The binder covered a largely hydrophobic surface of a bacterial VapC family toxin, where the end of a helix lay beside a loop and the exposed strands of a β-sheet. All structures and outcomes described here were computed, not measured.

Target sequence: MLALVDSGAQVGISAVAWYEFSRGPRTPQQLAVARSFFGPEGVASFSEAVAADAAEVFRSLGCPRTRGNDIAIGVTAVHHGALLLTRNMRDFAGIPDLQLLQA

Starting nanobody, numbered sequentially along the chain: QVQLVESGGGLVQPGGSLRLSCAASGFTFSNYVMSWVRQAPGEGFEWVSSININGITLDGDSAKGRFTTSRDDAKNTLYLQMSNLQPEDTGVYYCATSSGFFIGRGGGSWGQGTQVTVSS

This is the structural model for those sequences.
């Protein structure tokens, strides 16, 4: 199942992306298998520093109400110097310094 | 100093098959998730597949039903068996490690790649 990929999963996973995946219709086995792909670093926190940067990006993009989670996920990837894995590259358009990996 | 060296690429006709290898060194291979990533000429990077330490795989849409990812921890080697190749599969194929767990941007987390060309 590629729901994790569709949620913008990347090295480890953004806590926001993990929340979006986990709140879906997942069995405990599906969650355990998905979790096994994120190594010991696991789920990247949505820290105060990342939140501040994401808020700045949100404002700079014109306060796009429907993109809040995507901006948080994308800025998390930038903070870690990571490529963001996504099926929906348009959802992450305009986020500075973000590099994308097509799922 | 992680080193990843891809091989096995080449020219193949549509419908053909290739087996790619990635020789890994400089880390404990068996403890890491491994991935295949590709880049077509003039395009961005595309995730092909990942394989965890237990041998369970996640495949991208481009790989489903056609490509099989496996690992041999005794040989520190990652494999990609590709079948029914099409021109759209043309590109440079890279292996990447989860150590540091960026599908890395420069420096030791990606190999130099191996070219796959599918043309009639």
């Amino acid at each position: 199942m590629l729901a994790l990929v569709d949620s913008g999963a990347q090295v480890g996973i953004s806590a926001v992306a993990w929340y979006e995946f986990s709140r879906g219709p997942r069995t405990p086995q599906q969650l355990a298998v998905a979790r096994s792909f994120f190594g010991p670093e696991g789920v990247a926190s949505f820290s105060e520093a990342v939140a501040a940067d994401a808020a700045e990006v949100f404002r700079s993009l014109g306060c796009p109400r429907t993109r809040g989670n995507d901006i948080a996920i994308g800025v998390t990837a930038v903070h870690h110097g990571a490529l963001l894995l996504t099926r929906n590259m348009r959802d992450f358009a305009g986020i500075p310094d973000l590099q994308l990996l097509q799922a | 100093q992680v080193q990843l060296v891809e091989s096995g690429g080449g020219l193949v006709q549509p419908g053909g098959s290739l087996r790619l290898s990635c020789a890994a060194s400089g880390f404990t291979f068996s403890n890491y998730v491994m991935s295949w990533v590709r880049q077509a000429p003039g395009e961005g990077f595309e995730w092909v597949s990942s394989i965890n330490i237990n041998g369970i795989t996640l495949d991208g849409d481009s790989a489903k039903g056609r490509f099989t990812t496996s690992r041999d921890d005794a040989k520190n080697t990652l494999y990609l068996q590709m079948s029914n190749l099409q021109p759209e599969d043309t590109g440079v194929y890279y292996c990447a490690t989860s150590s540091g767990f960026f599908i890395g941007r420069g420096g030791g987390s990606w190999g130099q790649g191996t070219q796959v060309t599918v043309s009639s």

At the outset, the binder's V33, S50, N52, I56 and L58 surrounded the target's helical F37. Framework residues F45 and W47 made backbone hydrogen bonds to target Q102, while CDR3 residues F101, F102 and I103 lay against target V11, G12, A82 and L83. Each round modified the incumbent, the best design up to that point, and was judged against it.

## Round 1: I56L and G104R

With I56L and G104R, the predicted association with the target improved, and the variant became the incumbent. In CDR2, leucine rested against target F37 as isoleucine had. In CDR3, arginine brushed target H80 and G81, where glycine had made no steady contact. These modest differences did not reveal which mutation mattered.

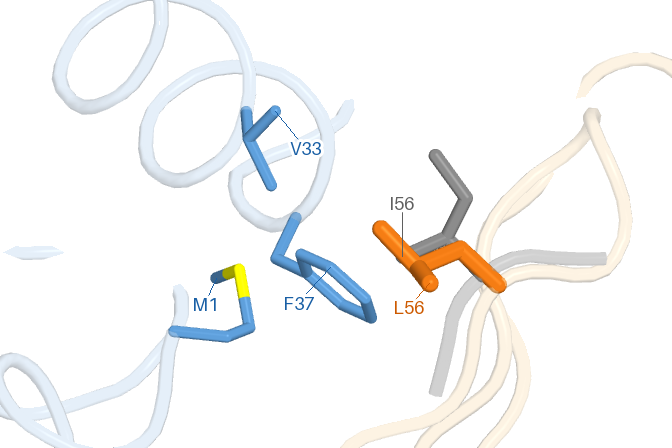
I56L near target V33 and F37, with the old side chain gray, the new one orange and target residues blue. In every panel, a dashed line is a polar contact in that particular model; the text counts only contacts that most of the models share.

## Round 2: N31D and G100T

N31D with G100T was computed to be favorable, and both were carried forward. Position 31 in CDR1 made no steady contact before or after, whereas the new CDR3 threonine grazed target F37 and L85. The pose shifted, letting binder S99 hydrogen-bond to the backbone of target G12 and binder F101 reach target I13 and F38. Threonine may have shaped the loop, although its contribution was not isolated.

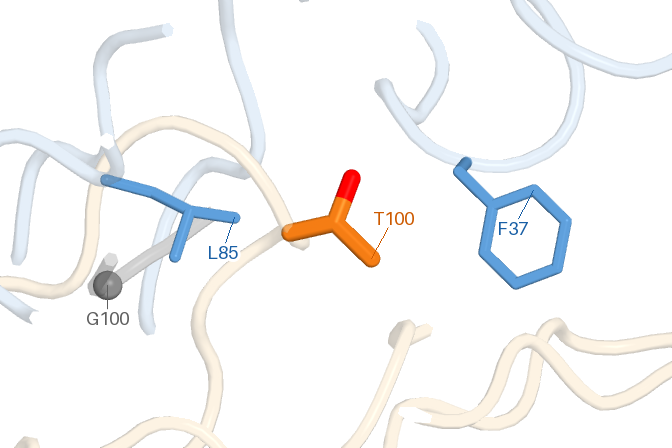
G100T near target F37 and L85, with the old binder laid onto the new pose.

## Round 3: R104G

When R104G was tried, modelled binding dropped, so arginine stayed. Glycine gave up light contacts with target L4, V5 and H80 through A82. As the binder moved, its S99 lost the hydrogen bond to target G12, its F101 left target I13, and its F45 left target L83. This lone reversal suggested that R104 helped to seat CDR3 despite touching the target so lightly.

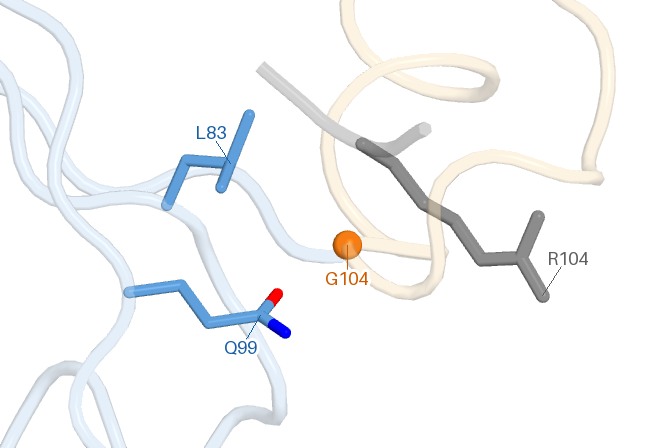
R104G near target L83 and Q99, with the old binder laid onto the new pose.

## Round 4: G26S and R104W

Bearing G26S and R104W, the binder was predicted to bind much less strongly, and the pair was discarded. No reliable pose emerged. G26 in CDR1 had made no steady contact, and R104 had only skimmed the target. A rigid indole may have been a poor substitute for flexible, charged arginine, but serine could also have disturbed CDR1.

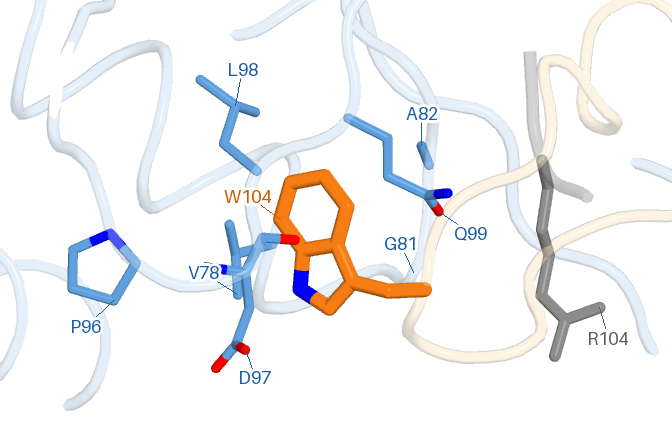
R104W near target G81, A82 and Q99, with the variant laid onto the earlier design's pose.

## Round 5: F27L and N52G

The F27L/N52G variant's computed affinity decreased sharply, and the incumbent stood. The complex could not be modelled with confidence. F27 in CDR1 had merely grazed target S7, but N52 in CDR2 had hydrogen-bonded to target S36 and leaned against F37. Glycine offered no side chain for either role, a plausible cost, though leucine might also have weakened packing within the binder.

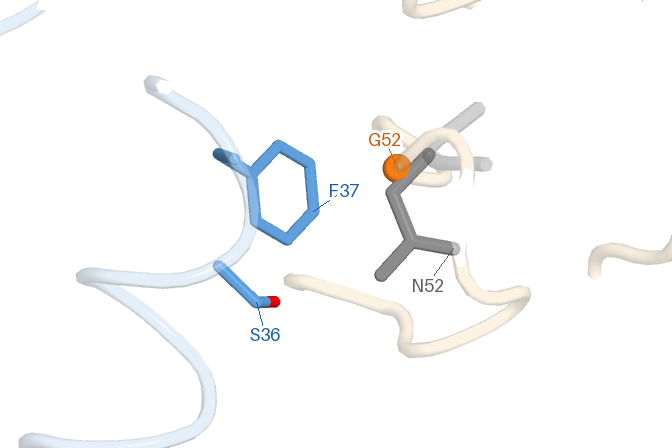
N52G beside target S36 and F37.

## Round 6: S98G

With S98G, the modelled association improved, giving a new incumbent. Neither serine nor glycine at this CDR3 position touched the target steadily, yet the pose changed. Binder T100 gained a backbone hydrogen bond to target F37, binder Y32 met target P40, and binder F101 reached target V11, while binder S99 lost its bond to target G12. Glycine tolerates backbone angles that other residues resist, so it probably allowed the loop to settle more closely.

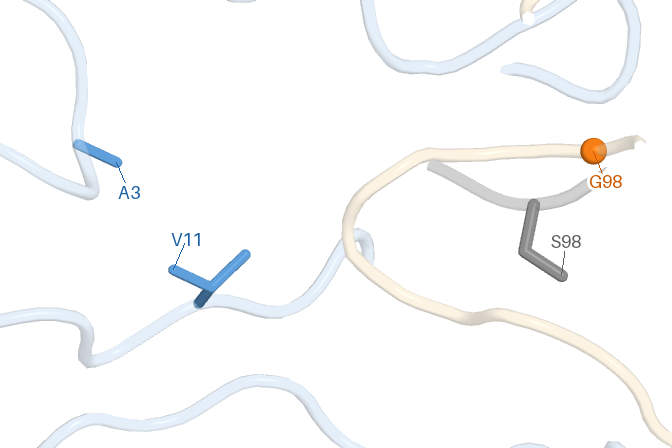
S98G with target A3 and V11.

## Round 7: F101L

F101L was strongly unfavorable in the prediction and was not kept. In CDR3, phenylalanine had nestled among target V11, G12, F37, F38 and L85, with a backbone hydrogen bond to L85. Leucine retained only G12, and in the shifted pose binder F102 lost target I13, T76 and A77. Hydrophobicity alone was apparently insufficient: the broad, flat ring seemed to anchor its neighbor as well as itself.

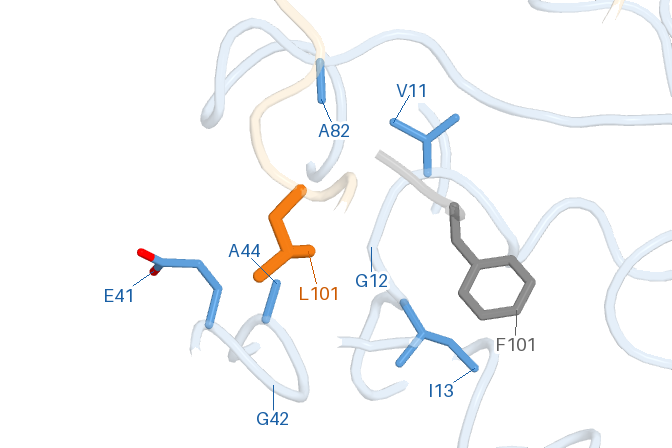
F101L near target V11, G12 and I13, with the old binder laid onto the new pose.

## Round 8: L58I and I103V

On trying L58I with I103V, predicted binding fell, and both were set aside. Position 58 in CDR2 still touched target F37. Position 103 in CDR3 still lay against target L101 and kept its backbone hydrogen bond to target L83. The contacts therefore did not explain the decline, although altered branching or the loss of a carbon could have loosened the fit.

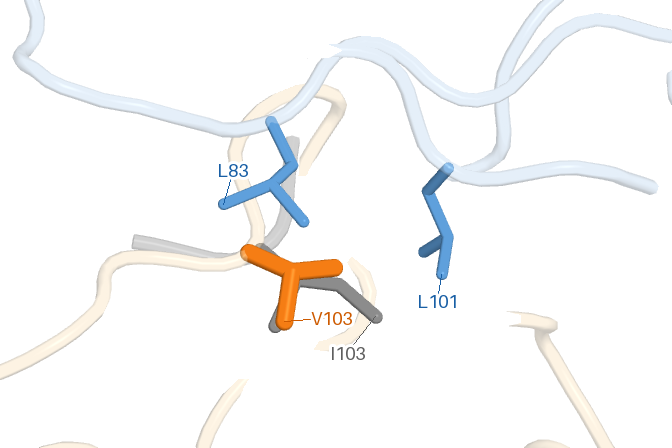
I103V beside target L83 and L101.

## Round 9: R105L

Carrying R105L, the binder was expected to bind less strongly, so the incumbent remained. Leucine preserved this CDR3 residue's backbone hydrogen bond to target G81 and its packing against target L83. Arginine's length or charge may have helped, but the unchanged contacts offered no explanation.

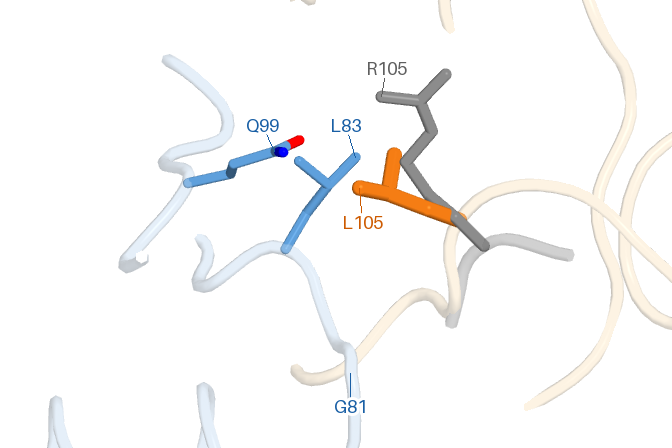
R105L near target G81, L83 and Q99.

## Round 10: F102S and R104K

The predicted affinity of the F102S/R104K variant decreased, and neither mutation was retained. Binder F102 had occupied a pocket lined by target I13, T76, A77, H80, A82 and L84, whereas small, polar serine only brushed A82 and L83. In the incumbent, R104 by now formed a salt bridge with target E41. Lysine kept the charge but made no steady contact, and either loss could have accounted for the result.

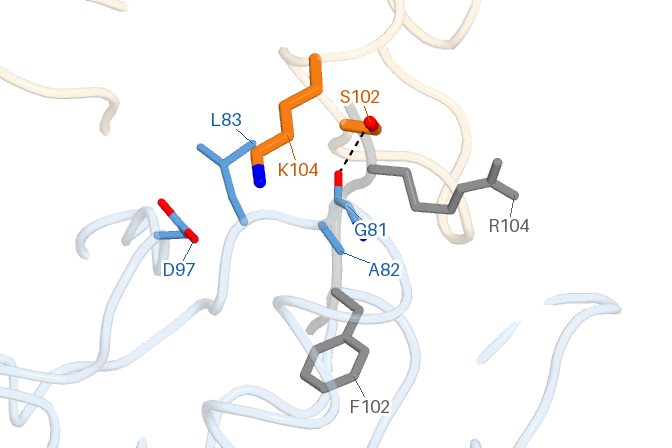
F102S and R104K near target G81, A82 and L83, with the old binder laid onto the new pose.

## Round 11: F102L and I103E

With F102L and I103E, the computed association deteriorated greatly, and the pair was dropped. Neither new residue held a steady contact, so the F102 pocket was vacated and the link to target L83 and L101 disappeared. The pose shifted, also breaking binder T100's bond to target F37. A carboxylate would be costly to bury against those leucines, though its effect could not be separated from the loss of the ring.

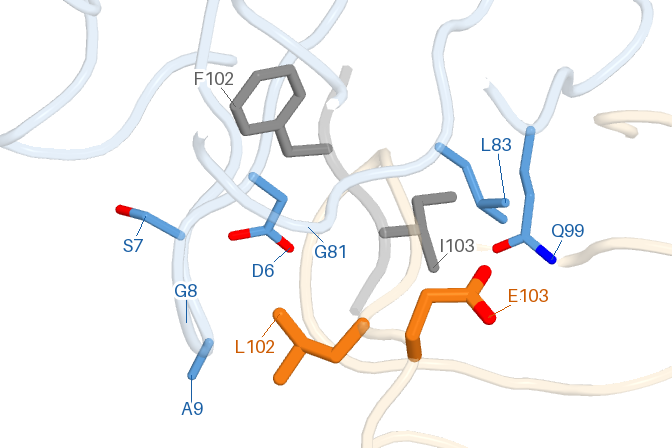
F102L and I103E with target G81, L83 and Q99, the old binder laid onto the new pose.

## Round 12: V33I and L58W

V33I with L58W was modelled as highly unfavorable, leaving the incumbent in place. The variant had no dependable pose. Binder V33 in CDR1 and L58 in CDR2 had both pressed against target F37, and enlarging them together may have crowded the space that received its ring.

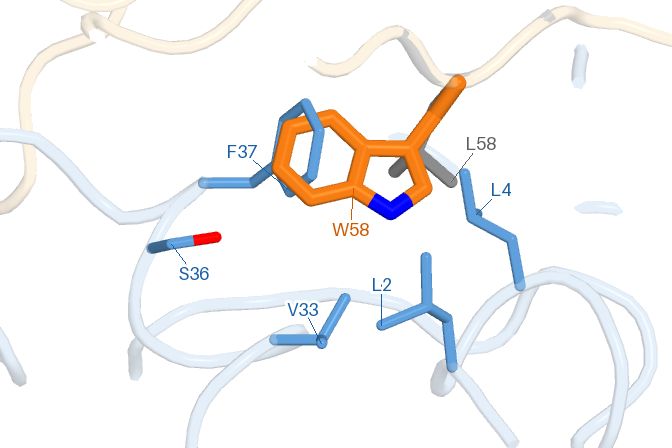
L58W near target V33, S36 and F37, with the variant laid onto the earlier design's pose.

## Round 13: S50I and F102I

When S50I and F102I were tried, predicted binding dropped steeply, and both were rejected. Isoleucine 50 in CDR2 still met target F37, but isoleucine 102 only grazed target V11, A82 and L83. In the altered pose, binder F101 traded target V11 for L101, binder Y32 left target P40, and binder T100 lost its backbone bond. A branched side chain seemed unable to fill the phenylalanine's pocket, although extra bulk at position 50 may have contributed.

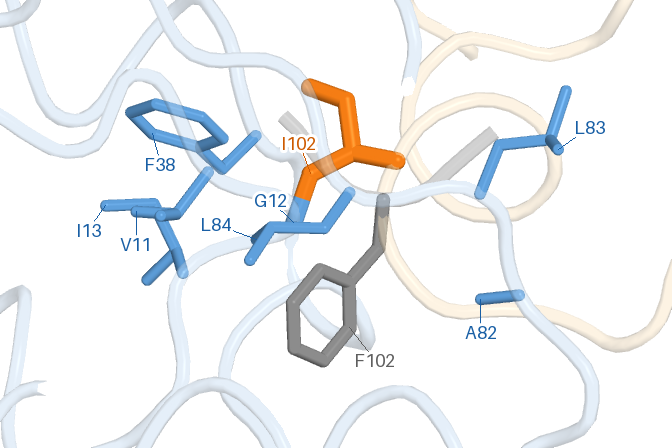
F102I near target V11, I13, A82 and L84.

## Round 14: S50G and F101Y

Bearing S50G and F101Y, the binder was computed to bind far less strongly, and the incumbent was kept. Glycine scarcely reached target F37. Tyrosine retained target F37 and F38 but lost V11, G12 and L85, including the backbone hydrogen bond. New contacts from binder S99 and T100 to target F37 evidently did not compensate. The added hydroxyl may have suited this nonpolar site poorly, though it was not tested alone.

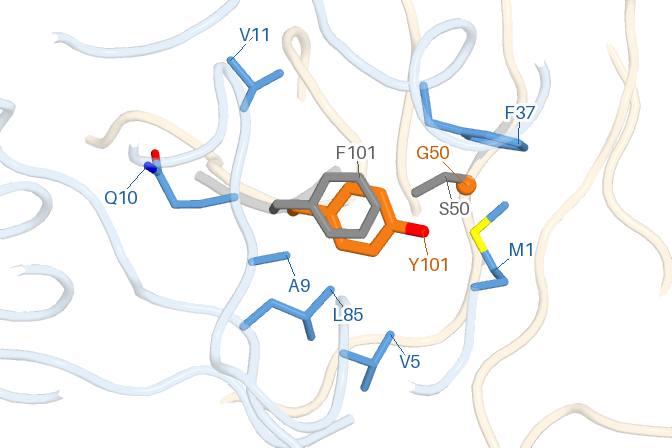
F101Y and S50G with target V11, F37 and L85.

## Round 15: N52Y and F102L

The N52Y/F102L variant's expected affinity decreased markedly, and it was discarded. No trustworthy pose was obtained. The mutations removed both the amide that had bonded to target S36 and the ring that had filled the pocket by target A77. Each position had been changed in earlier losing pairs, so neither could be singled out.

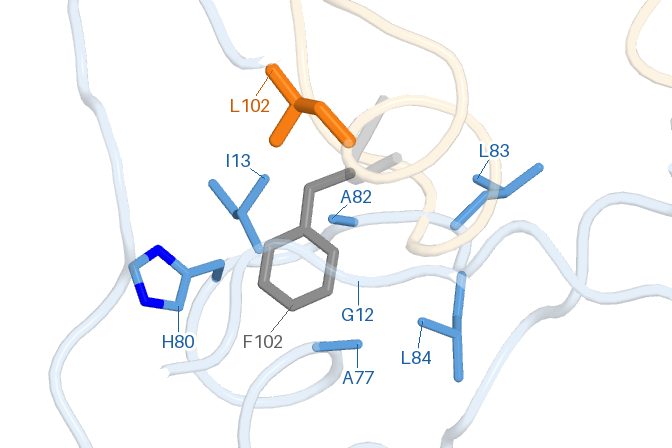
F102L near target I13, A77, H80 and L84, with the variant laid onto the earlier design's pose.

## Round 16: R104L

With R104L, the predicted association deteriorated severely, and arginine was retained. Leucine could not form the salt bridge to target E41 and only skimmed target A82 and L83. The binder shifted, gaining a hydrogen bond from its S99 to the backbone of target F37 but losing its T100 bond there, along with contacts to target P40 and L83. Arginine appeared to steady the whole pose. The salt bridge was probably only part of its value, since it had helped in round 3 without one.

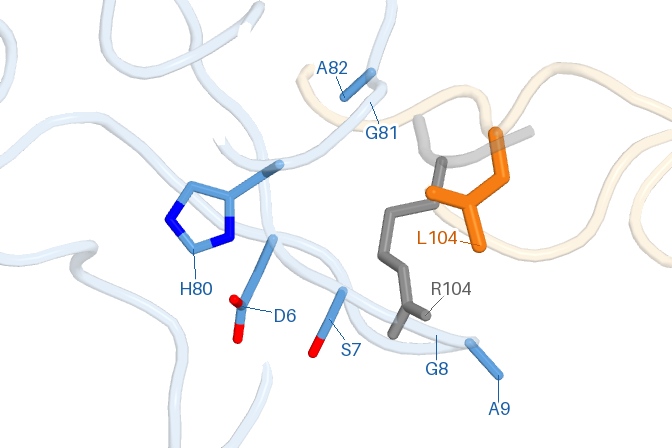
R104L near target H80, G81 and A82.

## Round 17: I51R and S99I

I51R with S99I was very unfavorable in the model and was not adopted. Position 51 in CDR2 touched target F37 only lightly with either side chain. In CDR3, serine 99 had fitted against target I13 and F38, whereas isoleucine just brushed V11. In the new pose, binder I103 gained packing against target L83, but binder F101 lost target G12 and F37, and binder T100 lost its backbone bond. Bulk at position 99 may have displaced the loop, although arginine could also have disturbed CDR2.

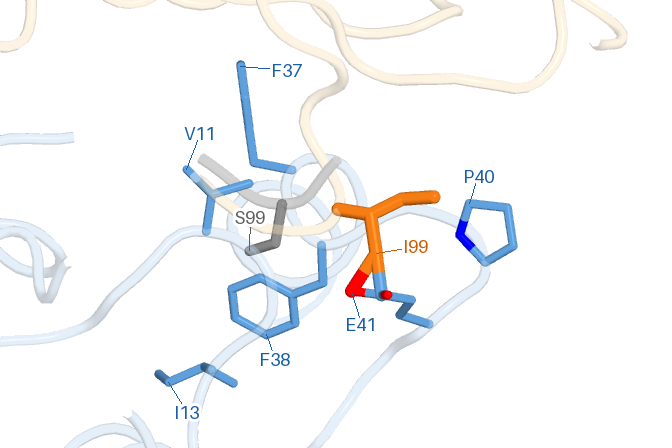
S99I near target V11, I13, F37 and F38.

## What the predictions favored

The best design overall came from round 6 and carried N31D, I56L, S98G, G100T and G104R. It was predicted to bind far better than the starting nanobody, with moderate confidence in its interface.

Final sequence: QVQLVESGGGLVQPGGSLRLSCAASGFTFSDYVMSWVRQAPGEGFEWVSSININGLTLDGDSAKGRFTTSRDDAKNTLYLQMSNLQPEDTGVYYCATGSTFFIRRGGGSWGQGTQVTVSS

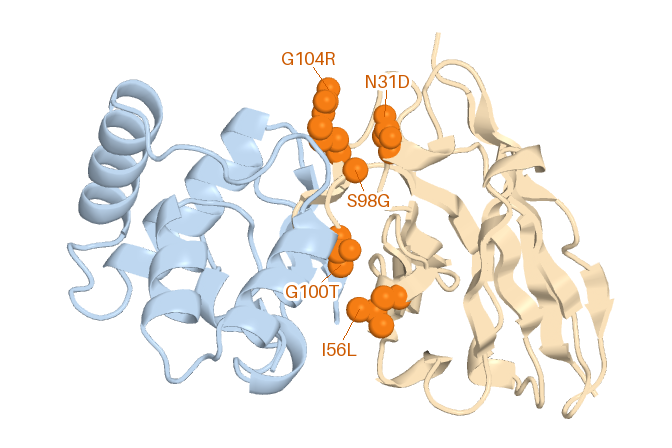
The final complex, with the target pale blue, the binder pale orange and side chains that differ from the start shown as orange spheres.

The predictions favored a CDR3 anchored by phenylalanines, with binder F101 among target V11, F37, F38 and L85, and binder F102 in the pocket by target I13, A77 and L84. They also favored glycine at binder position 98, arginine at 104 within reach of target E41, and arginine over leucine at 105. Less directly, they supported a small residue at 99, threonine at 100 and isoleucine at 103.

Around target F37, the preferred binder offered modestly sized side chains at V33, S50, L56 and L58, with the amide of N52 bonding to target S36. Framework F45 and W47 held the strand at target Q102, and binder D61 paired with target R87, though these were never varied.

The clearest changes to avoid were leucine at binder position 101 or 105, and glycine or leucine at 104. Paired mutations further cautioned against replacing F102 or N52, introducing tyrosine at 101 or a negative charge at 103, and adding bulk around target F37.